# Side-chain preferences of a minibinder against a Helicobacter beta-lactamase

A methionine projects from one helix of the Helicobacter beta-lactamase, offering a flexible, nonpolar side chain on a surface that also carries charged groups. This surface is the target for a 63-residue minibinder with three helices. All structures and effects described here are predictions from a structural model, plausible but not verified by experiment.

Target sequence: MQHLIKGNIKQALYLFNKSCESGDYAACYELGVLYSKGEKVQKDHHKSMNYYENACNGGIFSACNNLGVMFSEGTGVRQDYLRSLELYDKACHNGNADACNNLGVMFENGYVSEKRDYVQAGLYYTDACMGKSAKGCYNLGFLVFHGKGTKRDMEVGMEYFGLSCDFGFQEGCNRYKELTLKQLALSRYR

Starting binder: MTPEERRRFIRYAFHRVLKQFQENLDADDDADPETKARVEALLAKAERSYPDIDLDALLDDFA

Predicted complex (target, then binder):
């Protein structure tokens, strides 16, 4: 599969499109990503949306999540939080941890209800973190560290930042290091 | 903390954090029953996931 590297892009697109049409929904997902990025083809949010929708309906839940992001941000589509919620919910309940994190963000910011809902956000962030979402762990750590929707627990919050770091989110690494250095300084003070 | 001690603490922390959310929901007379059921489902998931989760396998998924 060297079609994207060699610049024989027209033949590669033809083959991917035929695969997508024949029910290879992973190929539909890849086409959605390709048109979303616009690196080897002209960016086209309408094509990206259509390919993501096909892939999502075919059980590619990363496509559901990506389509949800498009509706949440209004990328090439009219912004629509209700549609985004439906897509994230479908993806989250089918094991897409990033979608669980995105649901948590919607509740935290009050996009689902009139007010911020830290308890719902925390539950979705917990689900995300259990599913290895680095941002889910970070966001959960933030709520716990500051006592939002839960009792404040700085030590537990710090360890969630560490887990976020382990899953590849650099800001989790930065936060964990900062807090570790503060603990060391306090230990010396005593 | 050693990596092993940290993993044990994180396993415990998921359960503890979910229990804290449950307590907040139980203290809210108007809490949505679906949300209360979600806490119970997540607690069950945490119990199935810990201590039996291979954390090293979880760490391999990032590209």
């Amino acid at each position: 599969m060297q079609h994207l590297i060699k610049g024989n892009i027209k033949q590669a697109l033809y083959l991917f499109n035929k695969s997508c049409e024949s029910g290879d929904y992973a190929a539909c997902y890849e086409l959605g990503v390709l048109y979303s990025k616009g690196e080897k083809v002209q960016k086209d949010h309408h094509k990206s949306m259509n390919y993501y929708e096909n892939a999502c309906n075919g059980g590619i839940f990363s496509a559901c999540n990506n389509l949800g992001v498009m509706f949440s941000e209004g990328t090439g589509v009219r912004q629509d939080y209700l549609r985004s919620l439906e897509l994230y919910d479908k993806a989250c309940h089918n094991g897409n941890a990033d979608a669980c994190n995105n649901l948590g963000v919607m509740f935290e910011n009050g996009y689902v209800s009139e007010k911020r809902d830290y308890v719902q956000a925390g539950l979705y962030y917990t689900d995300a973190c259990m599913g290895k979402s680095a941002k889910g762990c970070y966001n959960l750590g933030f709520l716990v560290f500051h006592g939002k929707g839960t009792k404040r627990d700085m030590e537990v919050g710090m360890e969630y930042f560490g887990l976020s770091c382990d899953f590849g989110f650099q800001e989790g690494c930065n936060r964990y290091k900062e807090l570790t250095l503060k603990q060391l300084a306090l230990s010396r003070y005593r | 903390m050693t990596p092993e001690e940290r993993r044990r603490f994180i396993r415990y922390a998921f359960h503890r954090v979910l229990k804290q959310f449950q307590e907040n929901l139980d203290a809210d007379d108007d809490a949505d029953p679906e949300t209360k059921a979600r806490v119970e489902a997540l607690l069950a998931k945490a119990e199935r996931s810990y201590p039996d989760i291979d954390l090293d396998a979880l760490l391999d998924d990032f590209a």

Each round mutates the incumbent, the best design so far, and is judged against it. Mutations always refer to the binder.

## The contact faces of helices 1 and 2

Round 1 introduces V39H, L42Y and L58Y, and predicted affinity is lower than for the starting design. In the incumbent's helix 2, V39 and L42 both rest on target L123, and L42 also meets target D127, while L58 in helix 3 has no stable contact. The variant cannot be placed reliably, so its contacts are unknown. Larger, more polar rings may fit poorly against the target leucine.

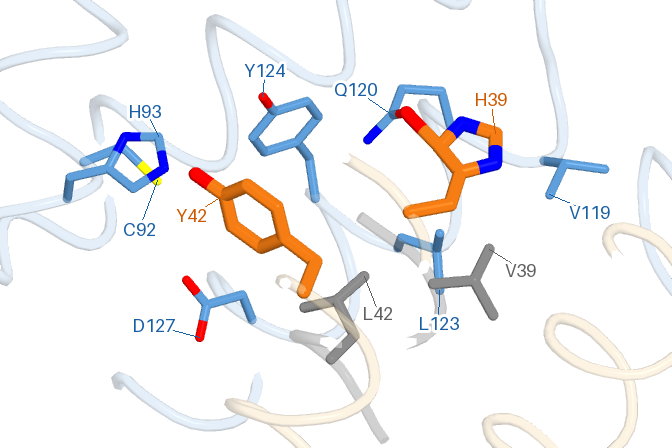
L42Y and V39H near target L123, Y124 and D127, with the old binder laid onto the new pose, old side chains in gray, new ones in orange and target residues in blue. The close-ups each come from a single predicted structure, whose polar contacts are dashed; the text counts only contacts that most of the models share.

With F14I, R16H and L18F in round 2, predicted affinity is far lower. These mutations all lie in helix 1, where the incumbent's F14 nestles among target T126, C129, M130, Y160 and L163, R16 forms a salt bridge with target D153, and L18 leans on target T126. The new pose is again uncertain. Losing a broad aromatic ring, losing a positive charge and crowding T126 are all possible causes.

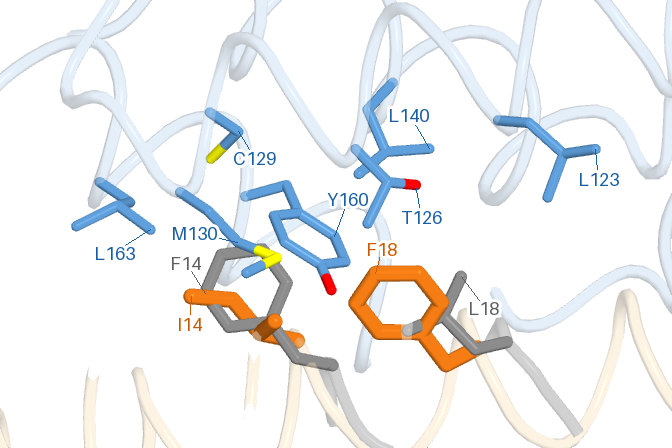
F14I and L18F beside target T126, C129, M130 and Y160.

Round 3 combines F14I with R38K and L59F and gives lower predicted affinity, so the starting design remains the incumbent. Binder R38 hydrogen-bonds to target H93 and lies against target Y124, whereas L59 makes no lasting contact. No dependable pose emerges for the variant, but the recurrence of F14I suggests that a branched aliphatic side chain is a poor substitute for the ring.

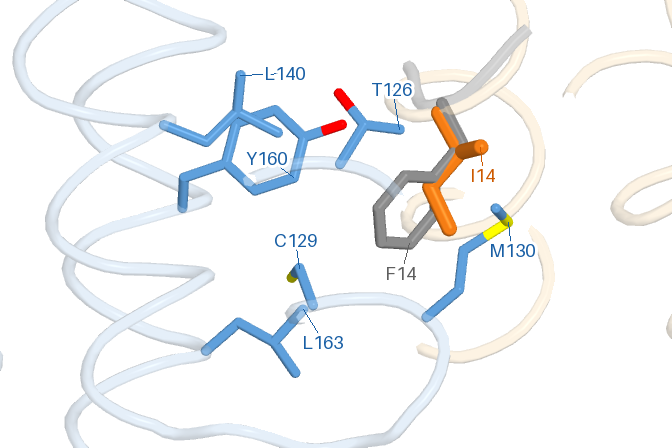
F14I among target C129, M130, Y160 and L163.

## Helix 2 along target M130 and Q120

Round 4 makes the single mutation S49M, and predicted affinity is far higher. The short, polar serine in helix 2 has no consistent partner, but the methionine reaches target M130. Two flexible thioether side chains can mould to each other, so the gain probably comes from burying more nonpolar surface. Binder R38 also shifts its hydrogen bond from target H93 to Q120. The variant becomes the incumbent.

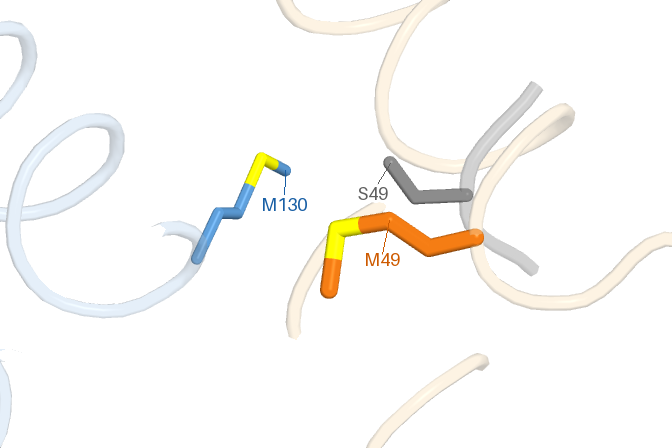
S49M next to target M130.

R16M, T35A and D56E follow in round 5 and yield higher predicted affinity. By now binder R16 only grazes target K151, so little is given up when methionine makes no stable contact there. In helix 2, A35 loses the threonine's hydrogen bond to target Q120 and merely brushes Q120 and L123, and binder R38 loses its bond to Q120 too. Position 56 stays off the interface.

These contacts do not explain the gain, although alanine and glutamate generally favor helices more than threonine and aspartate do. All three mutations are carried forward.

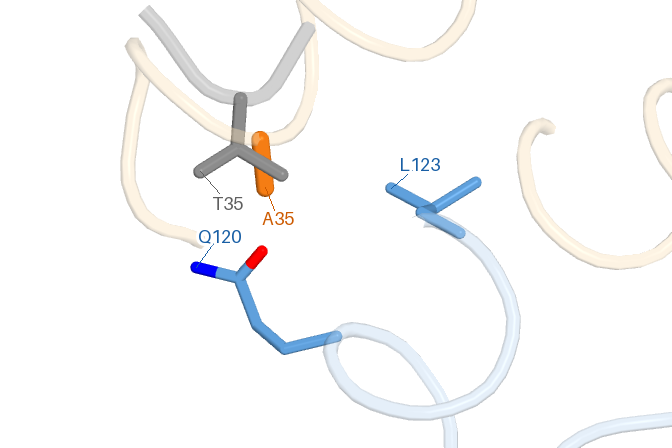
T35A near target Q120 and L123.

## The aromatic residues of helix 1 and their surroundings

Round 6 brings F21Y, Q22R and Y50F, for which predicted affinity is far lower. Binder F21 occupies a hollow lined by target V119, G122, L123, L140, G149 and T150. Tyrosine keeps most of these neighbors but no longer reaches L140, and binder positions 22 and 50 have no regular partner before or after. The hollow may accommodate a hydroxyl poorly, though the other mutations could act through the binder's fold.

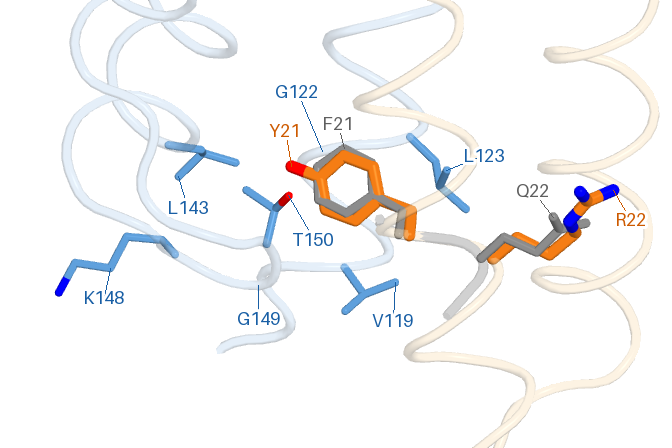
F21Y and Q22R with target V119, G122, L123, G149 and T150.

For F14W, F21Q and A46S in round 7, predicted affinity is lower. W14 retains the phenylalanine's contacts and adds target L140, while S46, like alanine, only skims target M130. Q21 hydrogen-bonds to target T126 and the backbone of G122 but gives up V119, L140, G149 and T150. The salt bridge from binder K45 to target D127 also disappears. The new polar bonds seem not to repay the lost packing, and the tryptophan's own effect cannot be separated.

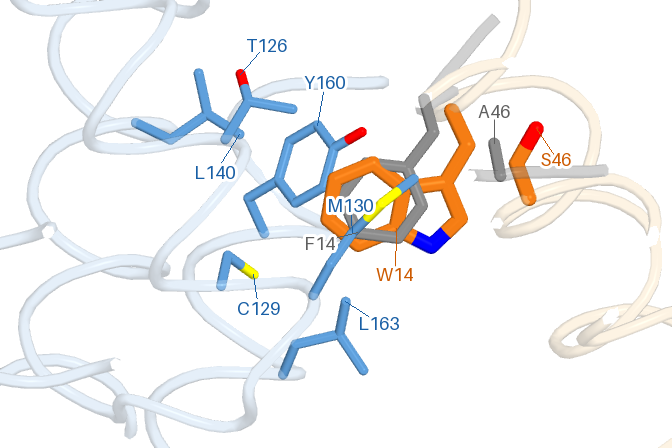
F14W and A46S beside target M130, L140 and Y160.

Round 8 tests M1R, L18T and N24Q, leaving predicted affinity about the same. At the binder's amino terminus, R1 forms salt bridges with target E155 and E159. The smaller T18 nearly loses touch with target T126, and Q24 trades a hydrogen bond to the target G149 backbone for contact with V119. Gains and losses may cancel, or each may matter little. The incumbent stays.

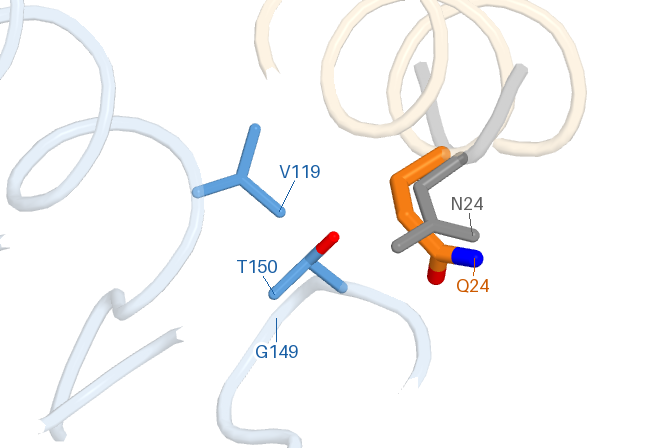
N24Q near target V119, G149 and T150.

In round 9, F14A, V17M and A46K make predicted affinity far lower. A14 keeps only target M130, losing T126, C129 and Y160. M17 adds target T150 to the valine's contact with V144, and K46 remains at the fringe of M130. Further along helix 1, F9 leaves target E155 and V156, and R6 moves from target E159 to D166. A reasonable inference is that removing the ring leaves a gap and changes how the helix sits.

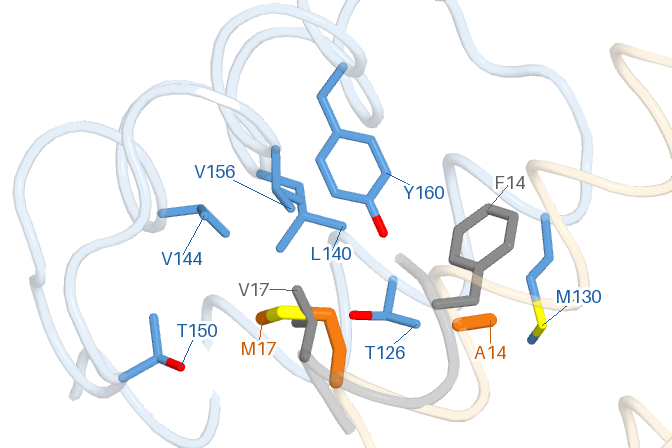
F14A and V17M with target M130, V144, T150 and Y160.

## The acidic rim

Round 10 applies R6Y, L18Y and K45R, and predicted affinity comes out far lower. In the incumbent, R6 pairs with target E159, L18 touches target T126, and K45 pairs with target D127 while lying across M130. The variant has no trustworthy pose to explain the result. It does share with round 2 an aromatic residue at position 18, which may be too bulky there.

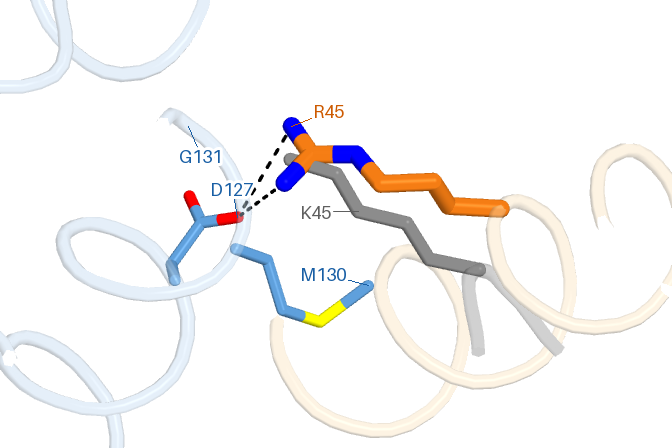
K45R beside target D127, M130 and G131.

Round 11 consists of R11A, A13L and M16R, and predicted affinity is higher. Binder L13 keeps the alanine's packing and backbone hydrogen bond with target Y160, and now contacts E159 in place of V156. The restored R16 covers V156 and forms a salt bridge with target D153, while position 11 remains outside the interface. Elsewhere, binder R6 switches from target E159 to D166, and binder D32 hydrogen-bonds to target Q120 while approaching the like-charged D117.

Fuller packing beside Y160 and the charge pair at D153 are both plausible contributors, but neither is isolated. This variant replaces the incumbent.

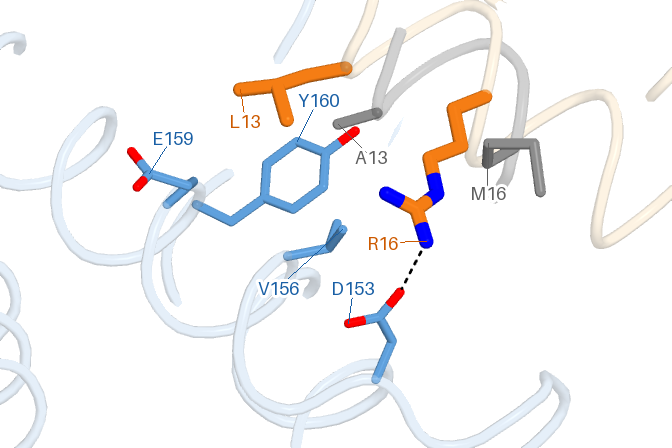
A13L and M16R against target D153, V156, E159 and Y160.

R6Y, E34N and A46L, in round 12, leave predicted affinity essentially unchanged. Y6 replaces the salt bridge to target D166 with a hydrogen bond and packing. N34 is as marginal to target Q120 as the glutamate, and L46 makes fuller contact with target M130 without a net gain for the design. Tyrosine thus appears tolerable at position 6, at least in this background. None of these mutations is kept.

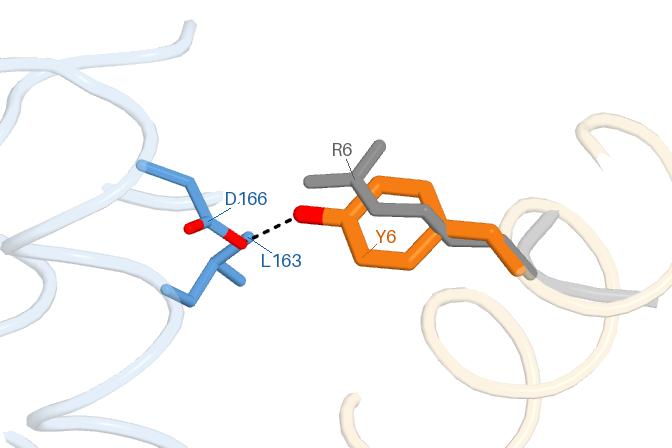
R6Y near target L163 and D166.

Round 13 substitutes R16D, L25I and R38P, with lower predicted affinity as the result. D16 loses the arginine's contacts with target D153 and V156 and puts a negative charge near an acidic region. I25 still rests on target V119. P38 loses the packing and hydrogen bond with target Y124 and scarcely reaches L123. Proline also lacks a backbone amide hydrogen and may disturb helix 2, so either arginine replacement could be responsible.

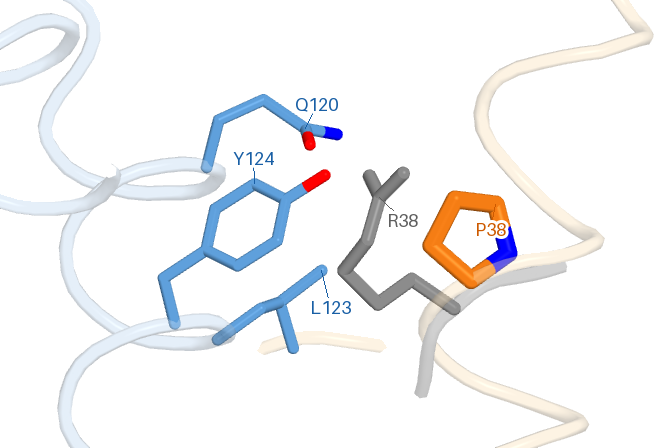
R38P with target Q120, L123 and Y124.

## The central ridge from target L123 to M130

Round 14 introduces F14Y, D29G and V39A, and predicted affinity holds roughly level. Y14 preserves the ring's packing against target C129, M130 and Y160 and adds a hydrogen bond to the C129 backbone. A39 still touches target L123, and loop position 29 has no stable contact in either form. Position 14 may accept a hydroxyl because a backbone partner is within reach. The incumbent is retained.

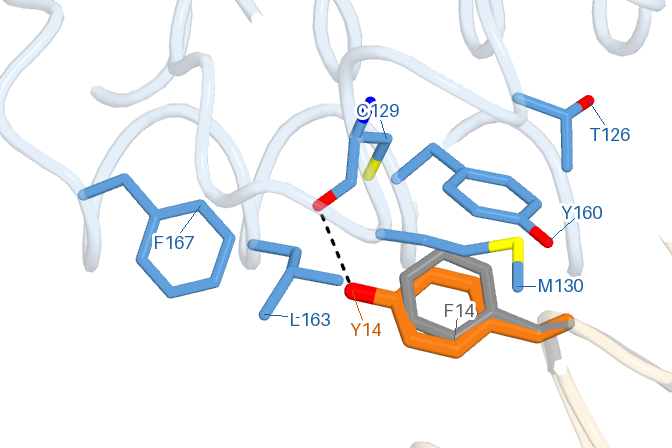
F14Y among target C129, M130, Y160 and L163.

After I10S, L42R and K45N in round 15, predicted affinity is far lower. S10 loses the isoleucine's contact with target L163, and N45 loses both the salt bridge to target D127 and the contact with M130. R42 stays against target L123 and forms its own salt bridge to D127. Since that aspartate still has a partner, lost nonpolar packing is a likely contributor, although a charge at position 42 may carry its own cost.

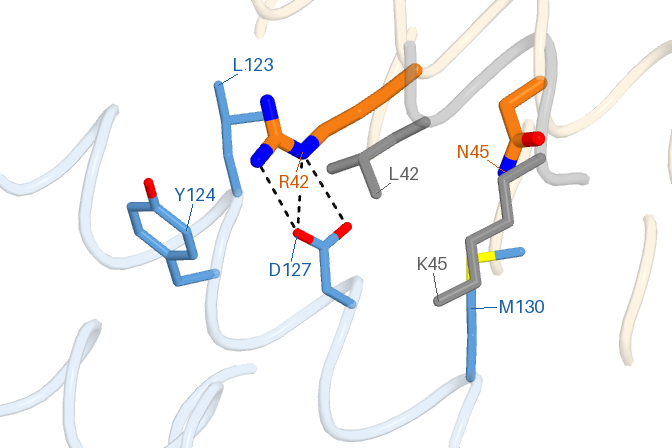
L42R and K45N beside target L123, D127 and M130.

Round 16 joins F14I, L18Q and F21V, and predicted affinity is far lower. I14 keeps target M130 and has a backbone hydrogen bond to Y160, but loses the ring's packing against C129 and Y160. Q18 remains on target T126 and hydrogen-bonds to it. V21 makes only glancing contact with target V119, L123, G149 and T150. Shrinking both aromatic side chains probably leaves their sites underfilled.

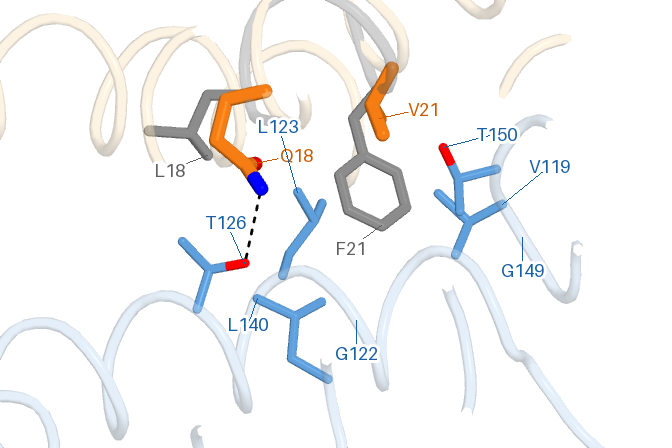
F21V and L18Q with target V119, L123, T126, G149 and T150.

## What the target asks of a binder

The best design overall is the variant from round 11, whose predicted affinity is far higher than that of the start and whose interface is modelled with confidence. It carries R11A, A13L, T35A, S49M and D56E, with the starting arginine at position 16.

Final binder: MTPEERRRFIAYLFHRVLKQFQENLDADDDADPEAKARVEALLAKAERMYPDIDLEALLDDFA

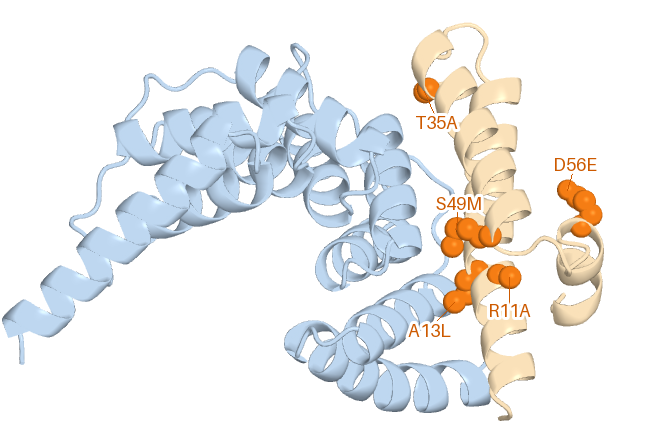
The final complex, with the target in pale blue, the binder in pale orange and side chains that differ from the start as orange spheres.

The predictions favor a binder whose helix 1 presents two aromatic rings. Position 21 prefers phenylalanine in the hollow formed by target V119, G122, L123, G149 and T150, and position 14 takes phenylalanine or tyrosine against target C129, M130 and Y160. On helix 2, a methionine at position 49 reaching target M130 is the only benefit shown by a mutation made alone.

The other preferences rest on combined mutations and are less certain. Nonpolar binder residues I10, L13 and L42 cover target L163, Y160 and L123, respectively. Binder R16 and K45 complement target D153 and D127, and R38 lies against target Y124. Binder positions 1, 6, 24 and 46 appear more permissive.

The predictions argue against small or branched side chains at position 14, and against tyrosine, glutamine or valine at 21. They also disfavor designs with rings at 18, 39 or 42, short polar residues at 10 or 45, arginine at 42, aspartate at 16 or proline at 38. Across the series, added hydrogen bonds do not rescue predicted affinity once the central nonpolar packing is lost.